# Side-chain swaps in a minibinder against a Marseillevirus MORN repeat protein

A surface built largely from β-strands, with aromatic rings lying among lysines, arginines and glutamates, poses a mixed chemical problem. A partner must cover the nonpolar side chains while compensating the charged ones for any water it displaces. The target here is a MORN repeat-containing protein from an unclassified Marseillevirus, possibly a single domain of it, and the binder is a helical protein of 92 residues.

Target sequence: MKKFLGQREFAALELVSNEPCEIRENSEITFKPAKPGSAWRETETITFSKKVSYLFGTDIRQGPYETTKKAETYSRSPKGKVTETESPIVEKGRFFNNKKDGEIRRSYFYRKNKAEELEFRRGTCSTYKNGEKMQTFWMNENGEKTRPVVD

Starting binder: GEEPDFEEDFEFFIEIYKRNPQRLAYFVERMVQDVFYEAGEELGEDKELEELLDNFLKIQNYIDKGNTDIKKLEKLIKKLLKKIKKILKKLS

This is the structural model for those sequences.
Amino acid sequence: MKKFLGQREFAALELVSNEPCEIRENSEITFKPAKPGSAWRETETITFSKKVSYLFGTDIRQGPYETTKKAETYSRSPKGKVTETESPIVEKGRFFNNKKDGEIRRSYFYRKNKAEELEFRRGTCSTYKNGEKMQTFWMNENGEKTRPVVD
Amino acid sequence: GEEPDFEEDFEFFIEIYKRNPQRLAYFVERMVQDVFYEAGEELGEDKELEELLDNFLKIQNYIDKGNTDIKKLEKLIKKLLKKIKKILKKLS
């Protein structure tokens, strides 16, 4: 239950409308070192992929969406290697008429367990109405709202 | 006290922001994630850590909204780095 909270806890987002929808996927690649001063030994490529539901035959976003983050670490060892990491869902929510609507959940913090699997530790749950963010709570490893974010 | 020197990190963050604001957001997120993993295991529940996380989200929201006031961003980043220094001092 605690692994990739976004994988399970977000799965049943309901459409606001019964109209047919289709999913489109795109990707954005961001290249950066794993941290400052380490670019020579390790380089990290982060890919963000979005799956977004659209009203069929239109460019109107409606229904579930999710953003997946994939990080690939390239080590400058004797042979140079790419080490793939797991690709967690880092944001999941829905649109209604091109606007974010309802609960949008974001996963910010993970840890690795003994099997080198990412376990969700902390994120946020924001409530949107008509595209406006109304309220944001911190979310614990069990997907439960804890305290409001102090802004 | 005697803490890590983040002056190089601050200058680096401002340089990244000028070229690509979203890249700064990702880099700040990675840095805070590293601090969170170390501090969370060592400190447990900690007020300074919680304040760091709130400050982190403030920076993310500032960048996500497309704000361009670099002076305000500099203040937010300096505050973030100051909080990180405090937390790392507790760990040492």

All structures and outcomes below come from computational prediction, and none has been measured. Each mutant is made from, and compared with, the template, meaning the best design so far. Swaps are always in the binder, and the contact partners named for them belong to the target.

## The facing sides of helices 2 and 3

Mutant 1, p.Arg30Gln, replaces a helix 2 arginine that forms a salt bridge with target Glu44. The modelled interaction gets much weaker. Gln30 only grazes Lys32 and Glu44, and the binder shifts, suggesting that the charge pair helps hold it in place.

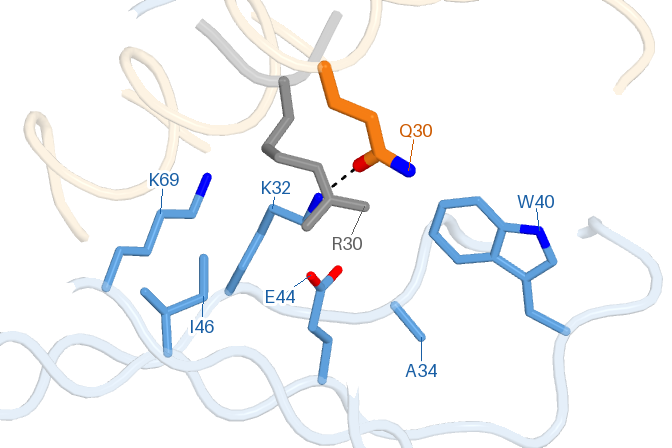
Close-up of p.Arg30Gln, with the old side chain in gray, the new one in orange and target residues, including Lys32 and Glu44, in blue. In every panel, a dashed line is a polar contact in that particular model; the text follows the consensus of the predictions, so the two can differ.

Mutant 2, p.Phe56Met, alters a helix 3 residue resting on target Tyr108 and Phe109. It ranks higher and becomes the template. Met56 keeps only Tyr108, but the binder resettles, bringing its Tyr26 against target Lys70 and Ile89 and its Glu29 against Ile89. A flexible side chain may let helix 2 seat better than the rigid ring does.

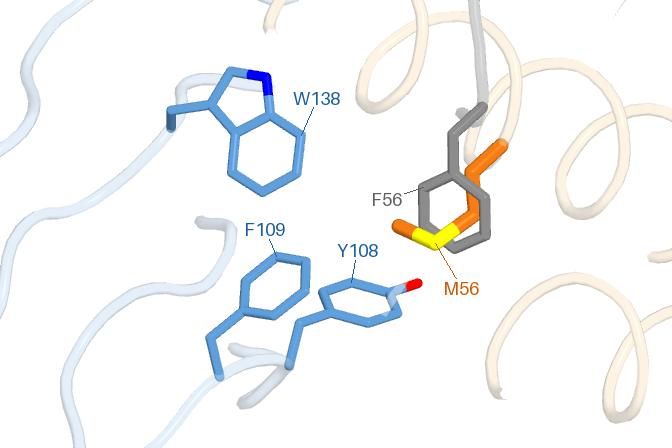
The p.Phe56Met swap beside target Tyr108, Phe109 and Trp138.

Mutant 3 combines p.Gln22Asn, p.Gln33Arg and p.Glu41His in helix 2. Gln22 and Glu41 merely brush target Phe48 and Arg121, respectively, whereas Gln33 hydrogen-bonds to the backbone of Ser87 and Tyr108 and lies against Ile89 and Phe109. The modelled interface deteriorates. Asn22 and His41 find no lasting partners, while Arg33 keeps Phe109, loses the hydrogen bonds and brings positive charge near Lys69. Arg33 is the likeliest cause, though it is not tested alone.

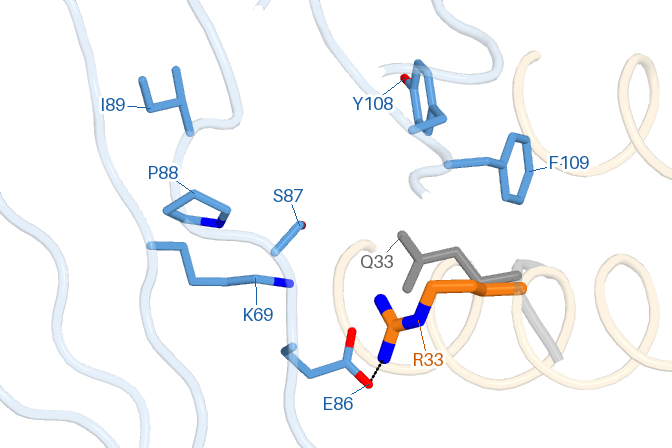
The p.Gln33Arg swap among target Lys69, Ser87, Ile89, Tyr108 and Phe109.

## Helix 1 and the target loop

In mutant 4, p.Phe13Tyr adds a hydroxyl to a ring that scarcely reaches target Pro33. The swap is predicted to be harmless, with no gain, and is not kept. Tyr13 meets Lys32 and hydrogen-bonds to the Pro33 backbone, but such peripheral bonds may do little more than replace those to water.

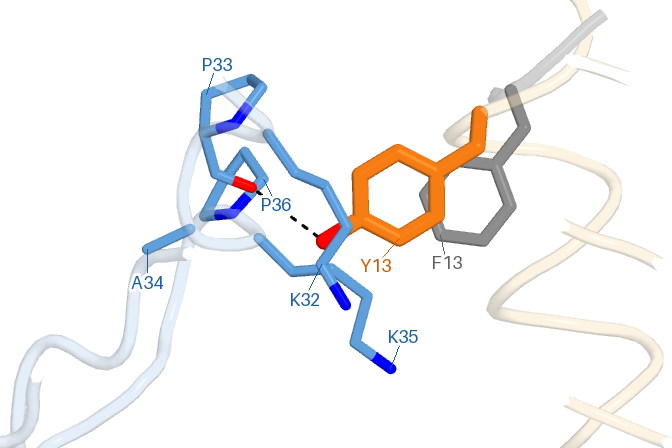
The p.Phe13Tyr swap next to target Lys32 and Pro33.

## Helix 3 near target Trp138

Mutant 5, p.Asp54Glu, lengthens an acid that pairs with target Arg147, hydrogen-bonds to Trp138 and the Val150 backbone, and touches Val149 and Val150. It ranks far lower. No reliable binding arrangement emerges, so the new contacts are unknown; the extra methylene plausibly carries the carboxylate past its partners.

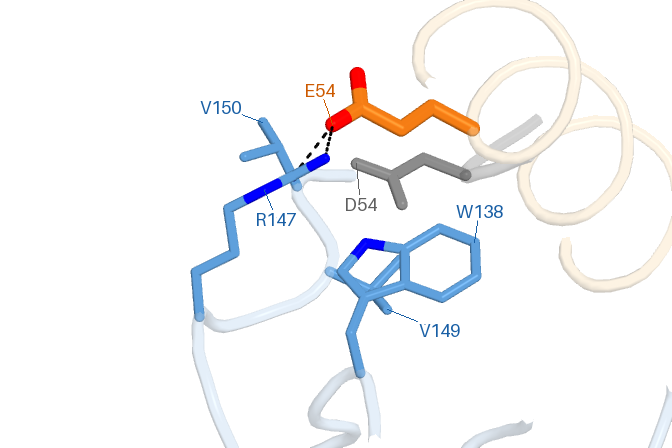
The p.Asp54Glu swap with target Trp138, Arg147, Val149 and Val150.

Mutant 6, p.Asp54Asn, keeps the size of the same aspartate but removes its charge. This mutant is greatly inferior by the score. Asn54 retains only a glancing contact with Trp138, and the binder moves. Together, the two mutants suggest that this site needs both negative charge and short reach.

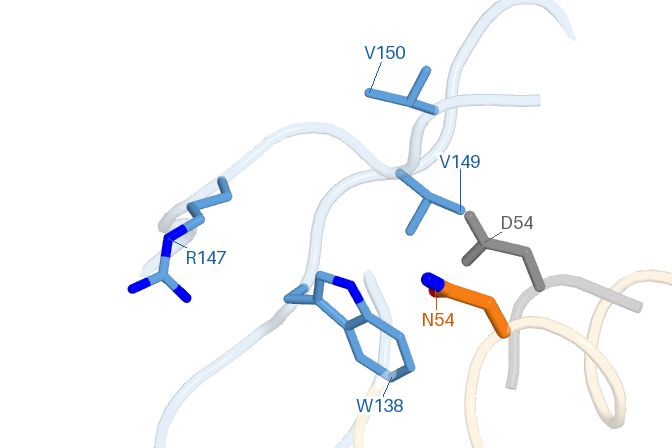
The p.Asp54Asn swap with target Trp138, Arg147, Val149 and Val150.

Mutant 7, p.Leu57Phe, enlarges a residue nestled among target Tyr108, Thr124, Trp138 and Val149. The modelled interface deteriorates sharply. Phe57 touches only Thr136 and Val149, and the displaced binder loses the salt bridge from its Glu29 to target Lys69. The flat ring apparently fits this hollow less well than branched leucine.

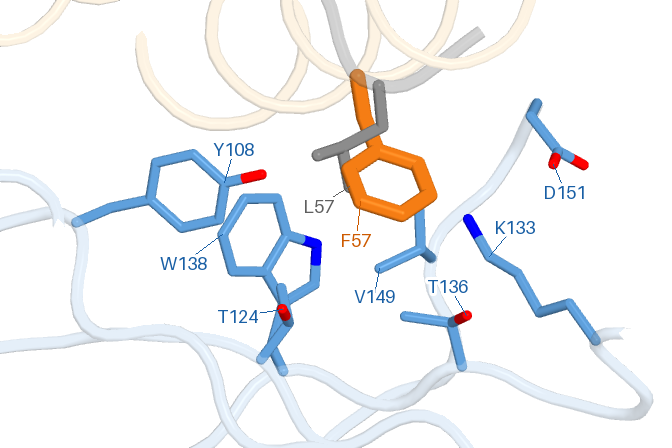
The p.Leu57Phe swap near target Tyr108, Thr136, Trp138 and Val149.

## Both helices around target Tyr108

Mutant 8 carries p.Gln33Thr, p.Leu57Tyr and p.Asp64Glu. Gln33 and Leu57 make the contacts described above, and Asp64 forms a salt bridge with target Arg106. The modelled interaction gets weaker. Thr33 keeps Phe109 without the backbone hydrogen bonds, and Glu64 hardly reaches Lys133. Tyr57 loses Tyr108 but contacts Thr124, Thr136, Trp138 and Val149 and hydrogen-bonds to Lys133 and Thr136. These bonds may partly offset an awkward ring, although the swaps cannot be judged separately.

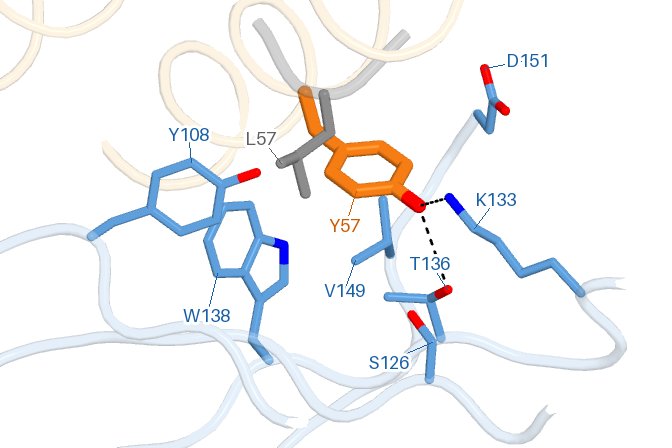
The p.Leu57Tyr swap near target Tyr108, Lys133, Thr136 and Trp138.

Mutant 9 joins p.Glu29Tyr, p.Met31Ile and p.Glu41Ala. Glu29 pairs with target Lys69, hydrogen-bonds to Tyr108 and lies against Tyr108 and Ile89; Met31 has no regular partner, and Glu41 skims Arg121. The combination is predicted to be very harmful. Ile31 reaches Trp40, and Ala41 makes no stable contact. Tyr29 loses the salt bridge and bonds to the backbone of Ser87 and Tyr108, while binder Gln33 gives up its own bond to Tyr108. Competition between the two may contribute.

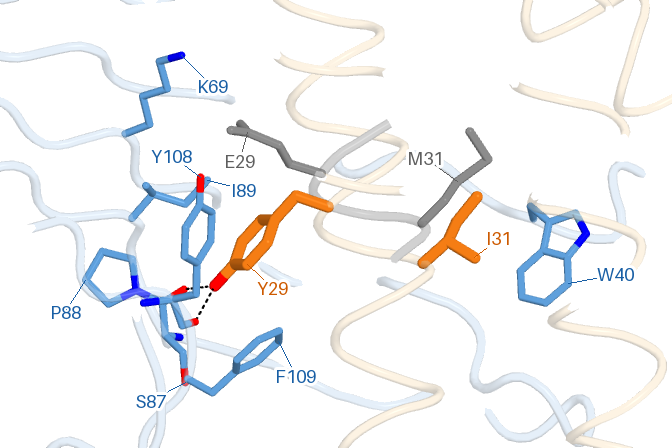
The p.Glu29Tyr and p.Met31Ile swaps with target Trp40, Lys69, Ser87, Ile89 and Tyr108.

Mutant 10, p.Leu57Asp, puts an acid in place of the leucine that contacts target Tyr108, Thr124, Trp138 and Val149. It ranks far below the template. The prediction settles on no dependable complex, probably because burying a carboxylate among largely nonpolar neighbours is costly.

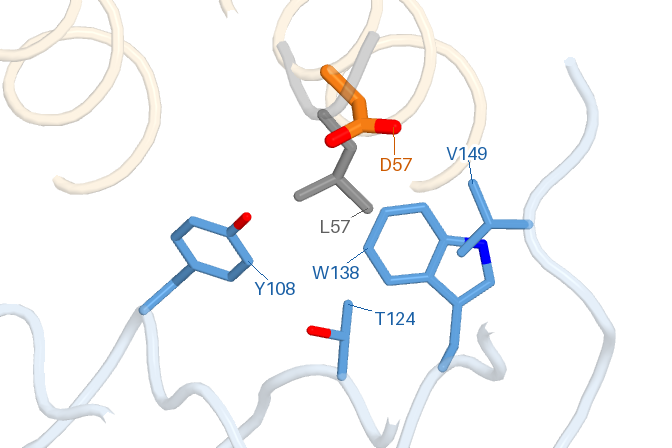
The p.Leu57Asp swap with target Tyr108, Thr124, Trp138 and Val149.

## Along helix 2 and its neighbours

Mutant 11, p.Asp34Trp, removes a negative charge close to target Glu86. The ranking is essentially unchanged, and the template stays. Trp34 finds no consistent partner, and the apparent repulsion it relieves seems to cost little.

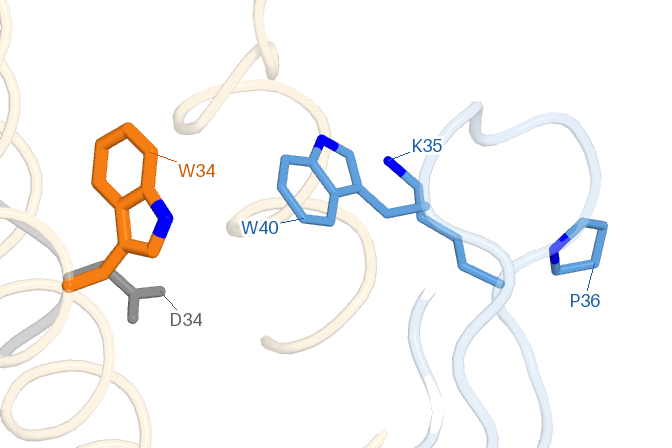
The p.Asp34Trp swap with target Lys35, Pro36 and Trp40.

Mutant 12 comprises p.Phe6Tyr, p.Phe36Lys and p.Glu50Met. Phe6 has no stable target contact, Phe36 lies on target Phe109 and Arg121, and Glu50, in helix 3, forms salt bridges with Arg122 and Arg147. The modelled interaction gets far weaker. No trustworthy placement is found. Adding a lysine and removing an acid beside these arginines could each be unfavorable, but neither change is isolated.

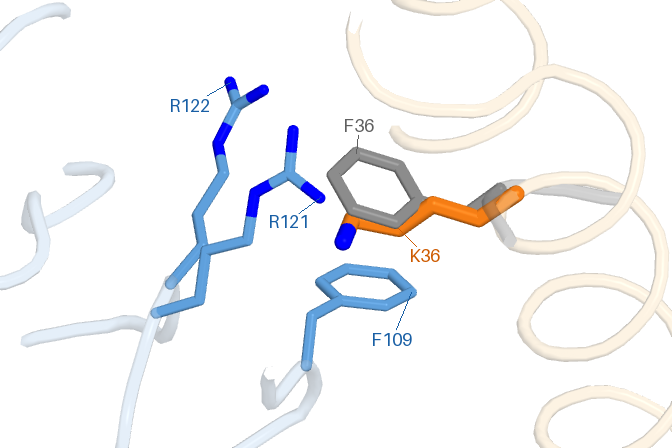
The p.Phe36Lys swap, laid onto the template's pose, with target Phe109, Arg121 and Arg122.

Mutant 13, p.Phe27Ile, changes a residue with no persistent target contact. It ranks about level with the template and is not retained. Ile27 leans on Lys32, apparently to little effect.

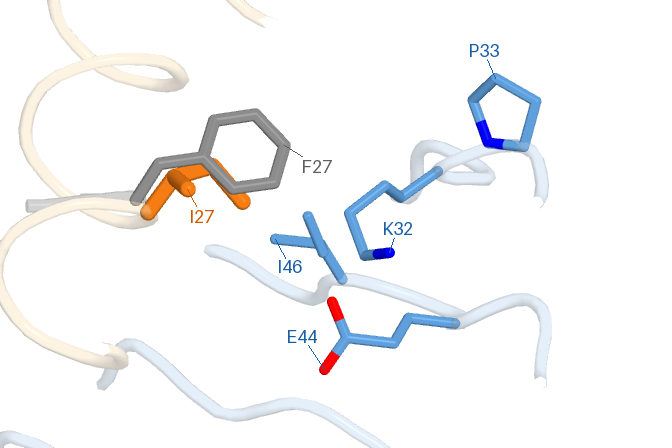
The p.Phe27Ile swap near target Lys32, Pro33, Glu44 and Ile46.

Mutant 14, p.Phe27Glu, makes that same unengaged position acidic. By the score it is neither superior nor inferior, so Phe27 remains. Glu27 sits near the like-charged target Glu44, while binder Arg23 gains contact with Lys32 and Ile46. Tolerance of both isoleucine and glutamate suggests that position 27 contributes little.

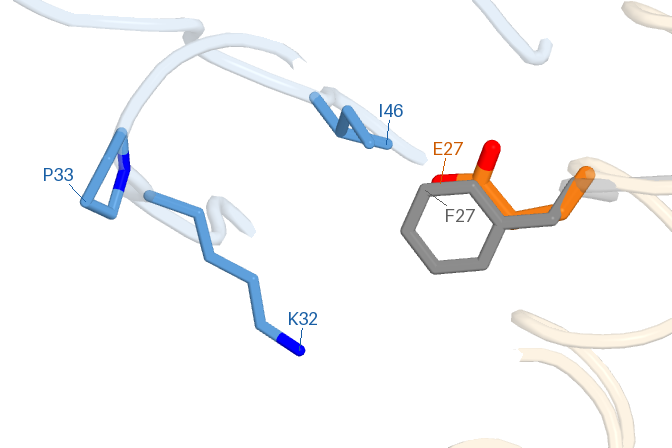
The p.Phe27Glu swap near target Lys32, Pro33 and Ile46.

## The margins of the interface

Mutant 15, p.Ile16Lys, replaces a helix 1 residue in faint contact with target Pro33. The modelled interface holds steady, and the swap is dropped. Lys16 lies along Lys32 and Pro33; as with Tyr13, extra contact with this loop seems to matter little.

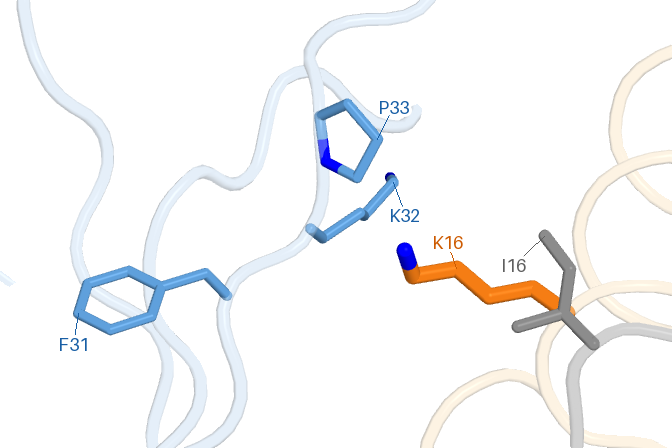
The p.Ile16Lys swap beside target Phe31, Lys32 and Pro33.

Mutant 16 brings together p.Ala25Leu, p.Gly40Glu and p.Asp64Glu. Neither Ala25 nor Gly40 regularly touches the target, and Asp64 pairs with target Arg106. The modelled interface improves, and this mutant becomes the template. Leu25 just reaches Lys69, and Glu40 forms a salt bridge with Arg121. Glu64 trades Arg106 for Lys100 and Lys133, and both rests on and hydrogen-bonds to Tyr128. Better charge matching is a plausible explanation, but no single swap can take the credit, and Glu64 makes none of these bonds in mutant 8.

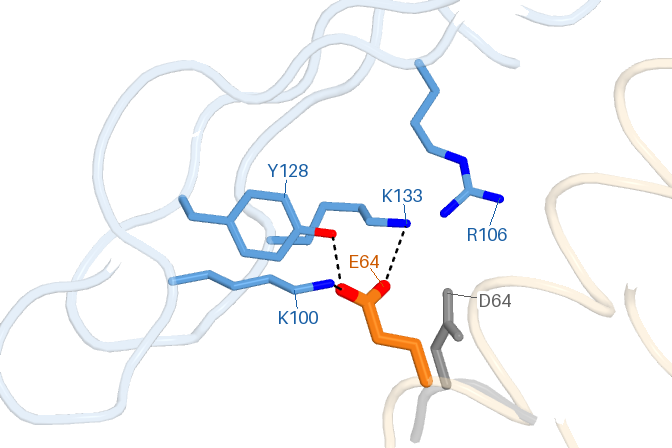
The p.Asp64Glu swap among target Lys100, Arg106, Tyr128 and Lys133.

## Helix 3 near target Arg147

Mutant 17 introduces p.Asp9Tyr, p.Glu50Trp and p.Asp54Phe. Asp9 has no lasting target partner, Glu50 pairs with target Arg122 and Arg147, and Asp54 bonds to Arg147, Trp138 and the Val150 backbone. The result is far inferior by the score. Tyr9 stays unengaged, Trp50 lies against Arg122, Trp138 and Arg147, and Phe54 meets Val149, Val150 and Asp151. The binder shifts and loses the salt bridge from its Arg30 to target Glu44. Aromatic packing seems a poor substitute for the polar network, consistent with the other swaps at position 54.

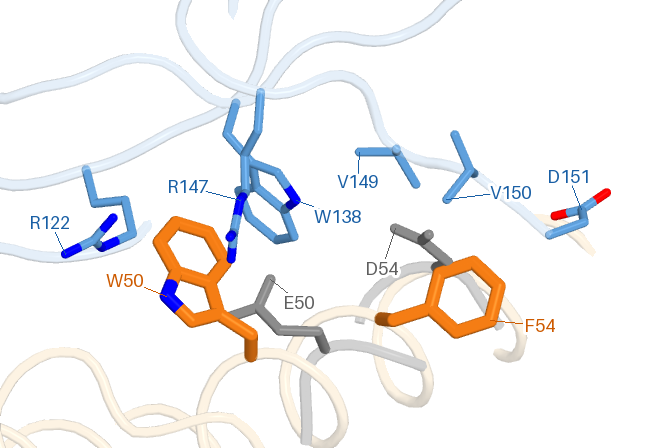
The p.Asp54Phe and p.Glu50Trp swaps with target Arg122, Trp138, Arg147 and Val149.

## The resulting complex

Mutant 16 is the best design overall, carrying p.Ala25Leu, p.Gly40Glu, p.Phe56Met and p.Asp64Glu. It ranks far above the starting binder, and its interface is predicted with confidence.

Final binder: GEEPDFEEDFEFFIEIYKRNPQRLLYFVERMVQDVFYEAEEELGEDKELEELLDNMLKIQNYIEKGNTDIKKLEKLIKKLLKKIKKILKKLS

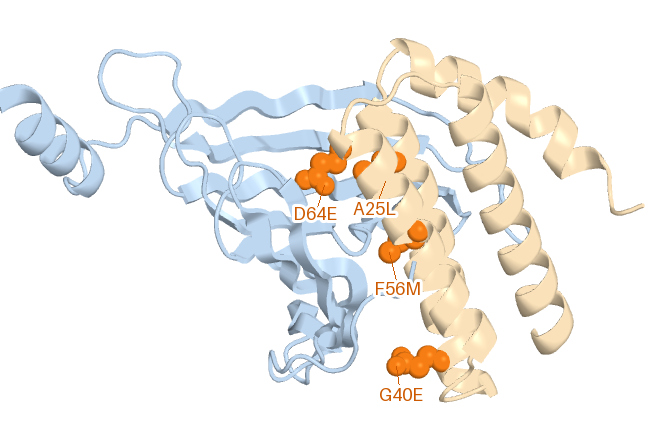
The whole final complex, with the target in pale blue, the binder in pale orange and side chains that differ from the start as orange spheres.

## What the predictions favor against this target

The predictions favor a nonpolar centre surrounded by well-placed charges. Single swaps give the clearest support to binder Asp54, a short acid facing target Arg147 and Trp138; Leu57, a branched aliphatic residue between target Tyr108 and Trp138; and Arg30, a cation opposite target Glu44. At position 56, flexible methionine is preferred to phenylalanine.

Combined swaps give less direct support to binder Gln33 against the target backbone, Phe36 on target Phe109, and acids at positions 29, 40, 50 and 64 facing target lysines and arginines. Binder Tyr26, Val32, Tyr37 and Leu53 supply further packing in the model but are never varied.

The changes to avoid are lengthening or neutralizing Asp54, placing a ring or an acid at position 57, and removing the charge at position 30. The swaps tried at binder positions 13, 16, 27 and 34 make little predicted difference, even when they add contacts.